A binder for this site on a nuclear transport factor 2 family protein faces a mixed chemical problem: hydrophobic side chains from strands and a helix lie among carboxylates and polar groups, which are costly to strip of water unless they find new partners. The binder here is an antibody Fv. All structures and binding effects described are inferred by computation, and none is an experimental observation.

Target sequence: MSDKDEISKVIQTYIDGMNFSSAEKTKEAFHPNASVVGYLHGDFLEMTLADFSGFVLSQQPSPHESSNDVTYEVIDIAIEGQTAHVKVKDVYLGITFIDTLSLIKVNDQWKIYNKLFHVQEK

Starting Fv: VH: QVQLVQSGAEVKKPGASVKVSCKASGYLAKLSVIHWVRQAPGQGLEWMGYIDLFTDRTKYNEKFRGKATMTSDTSASTAYMELSSLRSDDTAVYYCARQKLSGTFLAYWGQGTTVTVSS VL: DIVMTQSPSTLSASVGDRVTITCKASQDISDKLAWYQQKPGKAPKLLISDATSLESGVPSRFSGSGSGTEFTLTISSLQPDDFATYFCQQELKFIMTFGQGTKLEIK

Predicted structure:
Amino acid sequence: MSDKDEISKVIQTYIDGMNFSSAEKTKEAFHPNASVVGYLHGDFLEMTLADFSGFVLSQQPSPHESSNDVTYEVIDIAIEGQTAHVKVKDVYLGITFIDTLSLIKVNDQWKIYNKLFHVQEK
Amino acid sequence: QVQLVQSGAEVKKPGASVKVSCKASGYLAKLSVIHWVRQAPGQGLEWMGYIDLFTDRTKYNEKFRGKATMTSDTSASTAYMELSSLRSDDTAVYYCARQKLSGTFLAYWGQGTTVTVSS
Amino acid sequence: DIVMTQSPSTLSASVGDRVTITCKASQDISDKLAWYQQKPGKAPKLLISDATSLESGVPSRFSGSGSGTEFTLTISSLQPDDFATYFCQQELKFIMTFGQGTKLEIK
């Protein structure tokens, strides 16, 4: 499996975490020391993986159960050795996010190390 | 630091309604899931339900469906609970509480709002 | 609904005593059990989450044990500040039920 295929699988796992409100899938996609950072309605948010996975789990019923599946589009992907970035546009909880994801390959596994998100105004 | 500040005590007559507020402040306040818990005089704690401040989604303990209505103002990081058709046995302290985003139990509590229903 | 039953309802003890409070669930709740302390006129305070995890700032004399349907809160050496009412609470998929409470009084 190519690095691009492996990274695409990690992105799918990240999306599935949100879609099924699964803290386990979220933790699978992210490095344990990852951070999730961005602005939400003017507030600077800086979350640990525990904070983000907890937020995901708290969304009950899940987007899938509510027939409001998370959708996404990979806008850009670049791989440099054991590092990568992926830009993803996703719709989660009725909000369009533009995610800049930094990924790292550790112990032969790709993990998201940082998510920078922007809320797209409409 | 996380804080929950509730509106002040209320004295009501039977048949009236009351609306209690709970303002969340601190880390990730607008992402809060706010639970409401009642405690009648000399009694234990009774979970009433929750509202998610980010999505406005609610879940009610079936016992309180139709009696309590939970709403929110996300821009103000504030949850509301309205009790309708008040009776004397609605006299209680009403707490709002917030869980940590890590999925732990109710780690942060408001100071409580005493609602007294008397004729 | 899951019923949570605490025992005893009232417990008299002296400073320095070791005390144990039990909570039983009407069905298997895994480790989804919390313990709270409440003093008169105050909001409850979370002591233990997920049956055994001590919350930050809670003295190490408090400990929790159990899984499934039986759970125990232990205070290894009572201090004056520990005389209060204690509640267990289950949380399974964000539906919560509290035990009826255990009042811990000075003997």
């Amino acid at each position: 499996m190519s690095d691009k295929d492996e990274i695409s699988k990690v992105i799918q796992t990240y999306i599935d975490g949100m879609n099924f409100s699964s803290a386990e899938k979220t933790k699978e996609a992210f490095h344990p020391n990852a951070s999730v950072v961005g602005y939400l309605h003017g507030d600077f948010l800086e979350m640990t993986l525990a904070d983000f996975s907890g937020f995901v789990l708290s969304q009950q019923p899940s987007p899938h159960e509510s027939s409001n599946d998370v959708t996404y589009e990979v806008i850009d992907i670049a791989i440099e050795g054991q590092t990568a970035h992926v830009k993803v546009k996703d719709v989660y909880l009725g909000i369009t996010f533009i995610d800049t994801l930094s990924l790292i390959k550790v112990n032969d596994q790709w993990k998201i190390y940082n998510k920078l998100f922007h809320v797209q105004e409409k | 630091q996380v804080q929950l500040v509730q509106s002040g005590a209320e004295v009501k007559k039977p048949g009236a309604s009351v609306k209690v507020s709970c303002k969340a402040s601190g880390y990730l306040a607008k992402l809060s899931v706010i639970h409401w818990v009642r405690q009648a005089p000399g009694q234990g704690l009774e979970w009433m339900g929750y509202i998610d401040l980010f999505t406005d989604r609610t879940k009610y303990n079936e016992k309180f469906r139709g009696k309590a209505t939970m709403t929110s103002d996300t821009s103000a990081s504030t949850a509301y609970m309205e009790l309708s058709s008040l009776r004397s046995d609605d006299t209680a302290v009403y707490y709002c509480a917030r869980q940590k985003l890590s999925g732990t139990f109710l780690a942060y509590w408001g100071q409580g709002t005493t609602v007294t229903v008397s004729s | 609904d899951i019923v949570m039953t605490q025992s005893p309802s009232t417990l008299s003890a002296s400073v320095g005593d070791r005390v144990t409070i039990t909570c039983k669930a009407s069905q298997d709740i895994s480790d989804k059990l919390a313990w709270y302390q409440q003093k008169p006129g105050k909001a409850p305070k979370l002591l233990i989450s997920d049956a055994t995890s001590l919350e930050s700032g809670v003295p190490s004399r408090f400990s929790g044990s159990g899984s499934g349907t039986e759970f125990t809160l232990t205070i290894s050496s009572l201090q004056p500040d520990d005389f209060a009412t204690y509640f267990c609470q289950q949380e399974l998929k964000f539906i919560m039920t509290f035990g009826q409470g255990t009042k811990l009084e000075i003997k």

Binder residues carry the label HC (heavy chain) or LC (light chain), and unlabelled residues belong to the target. Numbering runs sequentially along each chain and follows no antibody scheme. Each candidate is made from, and compared with, the best design so far, called the template.

Candidate 1 combines HC D52N and HC L101I. In the starting design, HC Asp52 in CDR-H2 hydrogen-bonds to Gln59, and HC Leu101 in CDR-H3 rests against the helical residues Asp51 and Phe55. The pair is predicted to strengthen binding greatly, and it becomes the template. Both new residues keep the same partners, while LC Lys93 gains a salt bridge to Glu65 and LC Phe94 loses contact with Gln60. Removing a negative charge while preserving a hydrogen bond may suit this acidic target, but the comparison does not separate the two replacements.

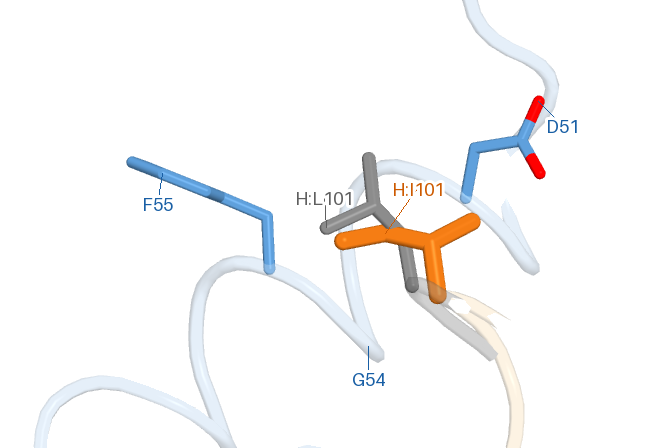
HC L101I beside target Asp51, Gly54 and Phe55, with the old side chain gray, the new one orange and the target residues blue. Throughout, dashed lines are the polar contacts of just the one model drawn; the text counts only contacts that most of the models share.

Candidate 2 makes LC F94L in CDR-L3, where the template's phenylalanine touches Ser58. The replacement is predicted to be advantageous and is carried forward. LC Leu94 reaches both Ser58 and Gln60, and HC Arg57 now lies against Pro61. A smaller aliphatic group probably fits the end of the target helix more easily than a flat ring.

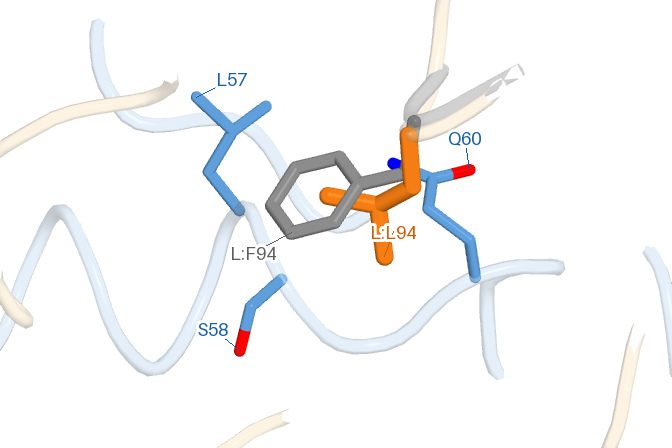
LC F94L with target Leu57, Ser58 and Gln60.

Candidate 3 pairs HC I101L with LC K93G. HC Ile101 contacts Asp51 and Phe55, while LC Lys93 in CDR-L3 lies along Gln60 and pairs with Glu65. Binding is predicted to weaken sharply, so the template stands. LC Gly93 only grazes Gln60, HC Leu101 retains just Asp51, and HC Ser102 loses Ala50. Removing the lysine's charge and packing surface is a plausible cause, although either replacement could contribute.

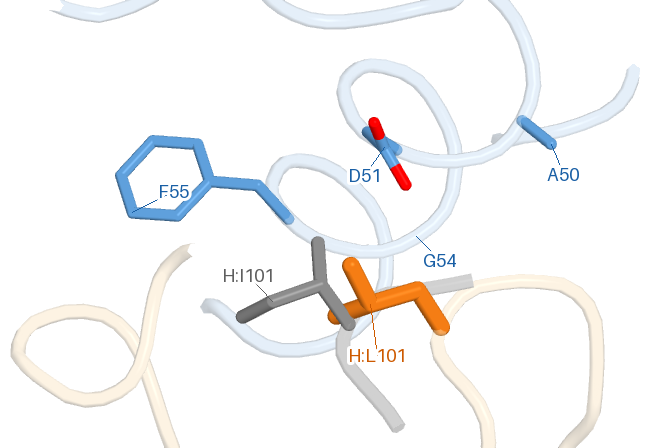
HC I101L with target Ala50, Asp51, Gly54 and Phe55.

Candidate 4 again replaces the isoleucine facing Asp51 and Phe55, joining HC I101L to LC D31N. LC Asp31, in CDR-L1, has no persistent target partner. The combination is predicted to be tolerated, with no clear gain, and is not adopted. HC Leu101 touches both helix residues this time, and LC Asn31 stays clear of the target. Since leucine appears acceptable, LC K93G becomes the likelier cause of the loss in candidate 3, and HC D52N the likelier source of the gain in candidate 1.

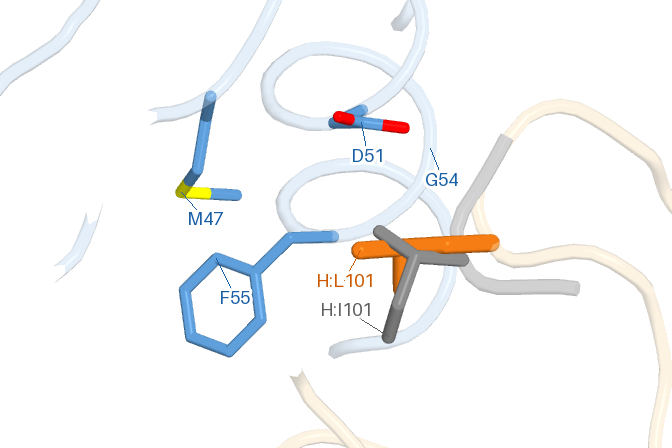
HC I101L with target Met47, Asp51, Gly54 and Phe55.

Candidate 5 changes that same non-contacting aspartate alone, through LC D31N. Predicted binding is essentially unchanged, and the template is retained. The asparagine also finds no lasting partner, suggesting that the charge here matters little.

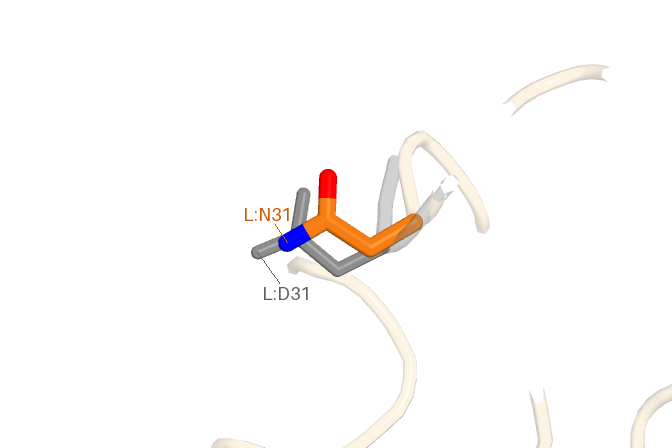
LC D31N, with no target residue near enough to be drawn.

Candidate 6 introduces HC Q99D in CDR-H3 and LC L92E in CDR-L3. Neither original residue touches the target consistently. Together the replacements are predicted to be advantageous, and both enter the template. The new carboxylates form no regular target contacts either, though HC Ile101 now also meets Gly54. An indirect effect on loop shape is possible, but the contacts do not establish the cause or say which replacement is responsible.

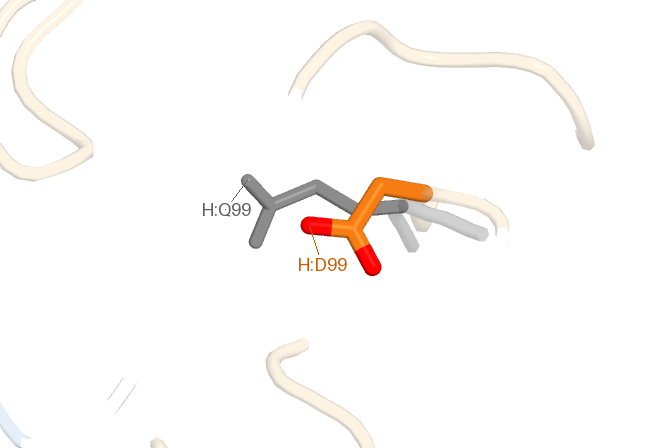
HC Q99D, with no target residue within drawing range.

Candidate 7 carries HC K30E and HC I101S. HC Lys30 in CDR-H1 forms a salt bridge with Asp43, and HC Ile101 covers Asp51, Gly54 and Phe55. This pair is predicted to be damaging and is set aside. HC Glu30 puts a negative charge near Asp43, while HC Ser101 touches and hydrogen-bonds to Asp51 but gives up Gly54 and Phe55. The contact of HC Leu31 with Met47 and the hydrogen bond of HC Asn52 to Gln59 also disappear. Both charge repulsion and lost hydrophobic packing may be at work.

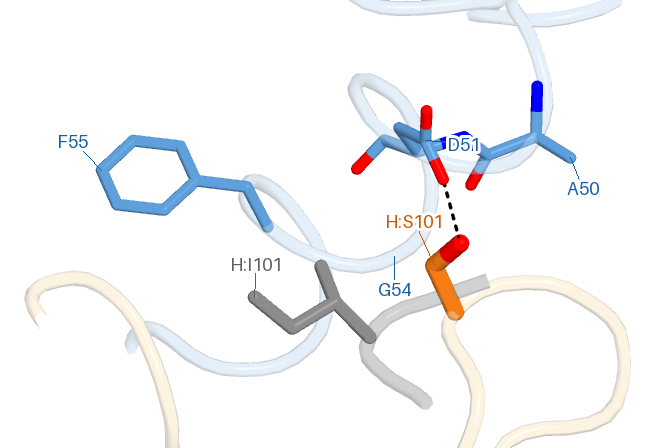
HC I101S with target Ala50, Asp51, Gly54 and Phe55.

Candidate 8 tests HC I101Y alone, at the isoleucine spanning Asp51, Gly54 and Phe55. The prediction is weaker binding, so isoleucine stays. HC Tyr101 contacts only Asp51, and HC Leu31 again loses Met47. Glycine leaves a shallow space on a helix face, and this one seems to accept a medium aliphatic side chain more readily than a long, rigid aromatic one.

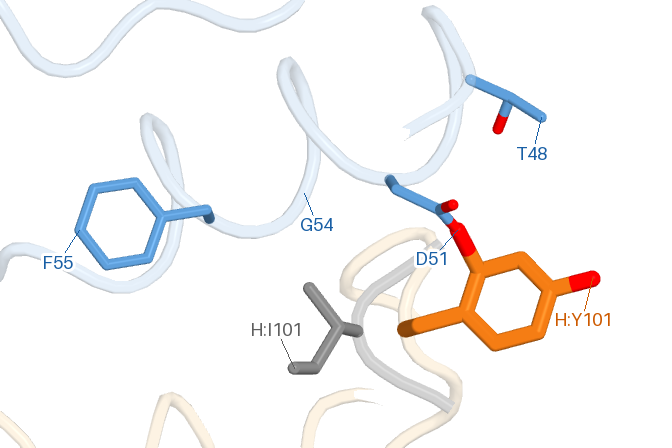
HC I101Y with target Thr48, Asp51, Gly54 and Phe55.

Candidate 9 makes HC L31I in CDR-H1, where leucine sits against Met47 and Phe55. The replacement is predicted to be neutral, leaving the template as it is. HC Ile31 keeps Phe55 and trades Met47 for Leu45, probably exchanging one hydrophobic contact for another of similar value.

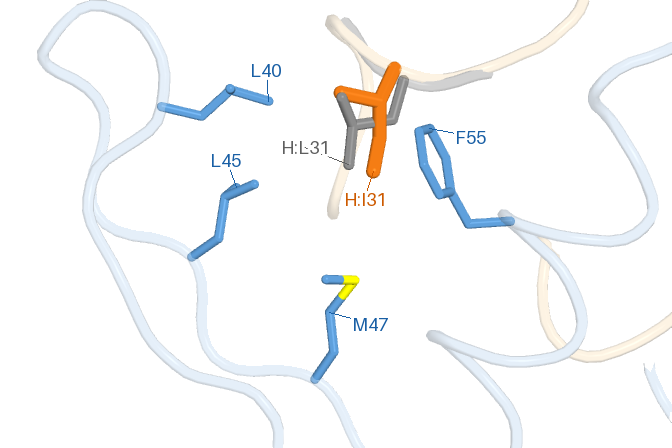
HC L31I with target Leu40, Leu45, Met47 and Phe55.

Candidate 10 applies HC N52H to the asparagine that hydrogen-bonds with Gln59. It is predicted to weaken binding and is not kept. HC His52 nevertheless touches Phe55, Ser58 and Gln59 and hydrogen-bonds to the latter two, while HC Lys30 and HC Leu31 add packing against Asp43 and Leu45, respectively. On the other side, HC Arg57 leaves Pro61 and HC Ile101 leaves Gly54. The larger ring may gain its local contacts by shifting how the neighbouring loops sit, so a richer contact pattern need not mean a better fit.

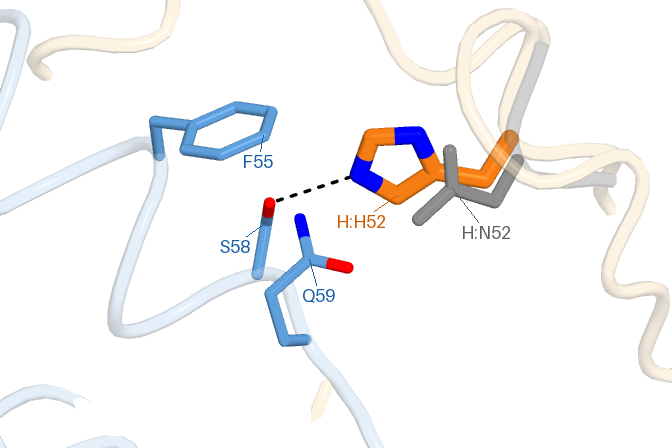
HC N52H with target Phe55, Ser58 and Gln59.

Candidate 11 makes LC L94S, replacing the leucine that lies against Ser58 and Gln60. The effect is predicted to be severely damaging, and leucine is retained. LC Ser94 holds no stable contact, and the adjacent LC Lys93 loses both Gln60 and its salt bridge to Glu65. The leucine probably helps seat this stretch of CDR-L3, a job for which serine appears too small and polar.

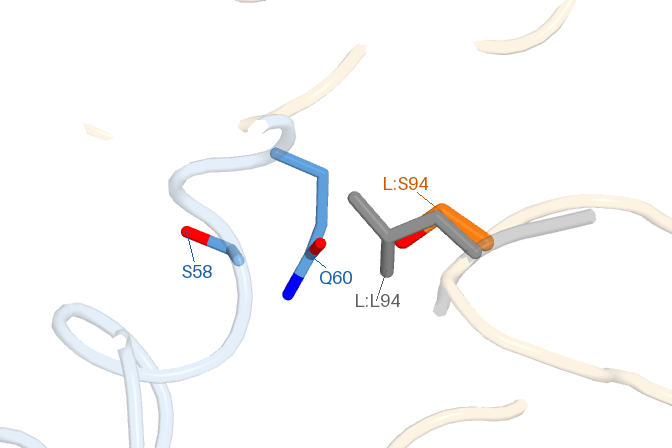
LC L94S with target Ser58 and Gln60.

Candidate 12 combines HC Y27R and LC K93H. HC Tyr27 in CDR-H1 hydrogen-bonds to the Glu46 backbone and to Asp51, against which it also rests; LC Lys93 engages Gln60 and Glu65. Binding is predicted to weaken, and neither replacement is adopted. HC Arg27 preserves the backbone bond and forms a salt bridge with Asp51, and HC Tyr50 gains a hydrogen bond to the Gln60 backbone. However, LC His93 keeps only Gln60, and HC Ile101 loses Gly54. The new polar interactions apparently do not repay the lost packing and Glu65 salt bridge, though each replacement's share is unresolved.

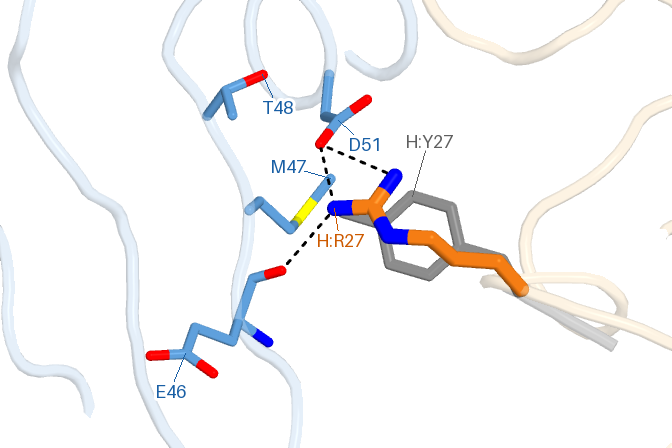
HC Y27R with target Glu46, Met47, Thr48 and Asp51.

Candidate 13 alters CDR-H1 with HC L28V and HC L31F. Both leucines touch Met47, with HC Leu28 also meeting Asp51 and HC Leu31 meeting Phe55. The pair is predicted to be strongly damaging, so the template holds. HC Val28 merely brushes Leu45, HC Phe31 contacts Leu40, Leu45 and Phe55, and HC Ile101 parts from Gly54. Neither new residue covers Met47, suggesting that shortening one side chain while enlarging the other spoils the loop's fit.

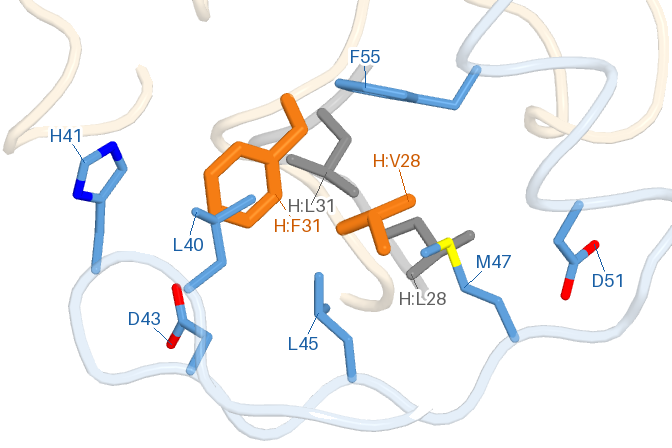
HC L31F and HC L28V with target Leu40, His41, Asp43, Leu45, Met47, Asp51 and Phe55.

Candidate 14 pairs HC L28I with HC T104I. HC Leu28 lies against Met47 and Asp51, whereas HC Thr104 in CDR-H3 only skims Leu57. These replacements are predicted to weaken binding and are dropped. HC Ile28 makes just glancing contact with Leu45, Met47 and Asp51, and HC Ile104 remains marginal at Leu57. Isoleucine, like valine, branches next to the backbone and may not reproduce leucine's reach at HC position 28, although neither is tested there alone.

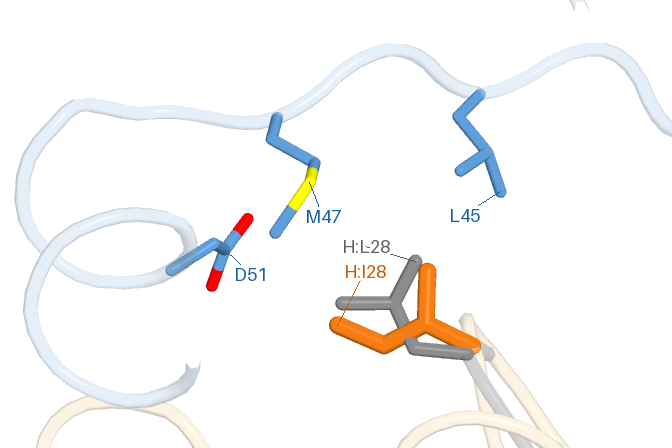
HC L28I with target Leu45, Met47 and Asp51.

The best design overall is candidate 6, which carries HC D52N, HC Q99D, HC L101I, LC L92E and LC F94L. It is predicted to bind much more strongly than the starting Fv, and its interface is modelled with confidence.

Final Fv: VH: QVQLVQSGAEVKKPGASVKVSCKASGYLAKLSVIHWVRQAPGQGLEWMGYINLFTDRTKYNEKFRGKATMTSDTSASTAYMELSSLRSDDTAVYYCARDKISGTFLAYWGQGTTVTVSS VL: DIVMTQSPSTLSASVGDRVTITCKASQDISDKLAWYQQKPGKAPKLLISDATSLESGVPSRFSGSGSGTEFTLTISSLQPDDFATYFCQQEEKLIMTFGQGTKLEIK

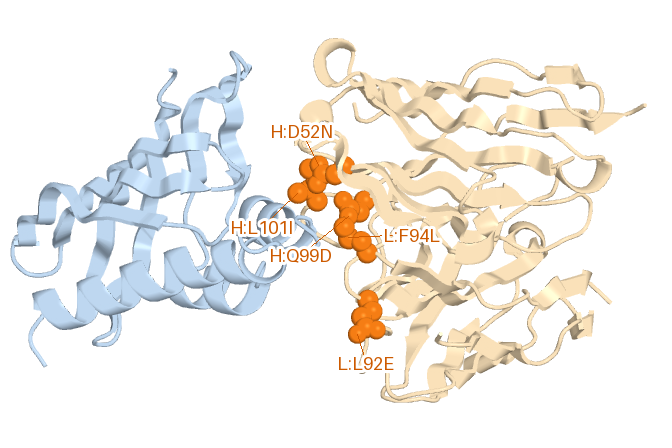
The whole final complex, with the target pale blue, the binder pale orange and the side chains that differ from the start as orange spheres.

The predictions favor a binder that covers the hydrophobic surface around Met47 and Phe55 with closely fitting side chains: leucine at HC 28, and leucine or isoleucine at HC 31 and HC 101. HC Phe54, which is never varied, extends this cover across Leu40, Phe55, Leu93 and Ile95. Leucine is preferred over phenylalanine and serine at LC 94, facing Ser58 and Gln60.

Around that core, the models favor neutral hydrogen-bonding groups, with HC Asn52 at Gln59 and HC Tyr27 at Glu46 and Asp51, and positive charges from HC Lys30 and LC Lys93 opposite Asp43 and Glu65. Acidic residues at HC 99 and LC 92 are favored as a pair, for unclear reasons. Several of these preferences rest on paired replacements and are correspondingly less certain. The predictions argue against a carboxylate facing Asp43, small residues at LC 93 or LC 94, branching next to the backbone at HC 28, serine or tyrosine at HC 101, and histidine at HC 52, even when such a change offers new hydrogen bonds.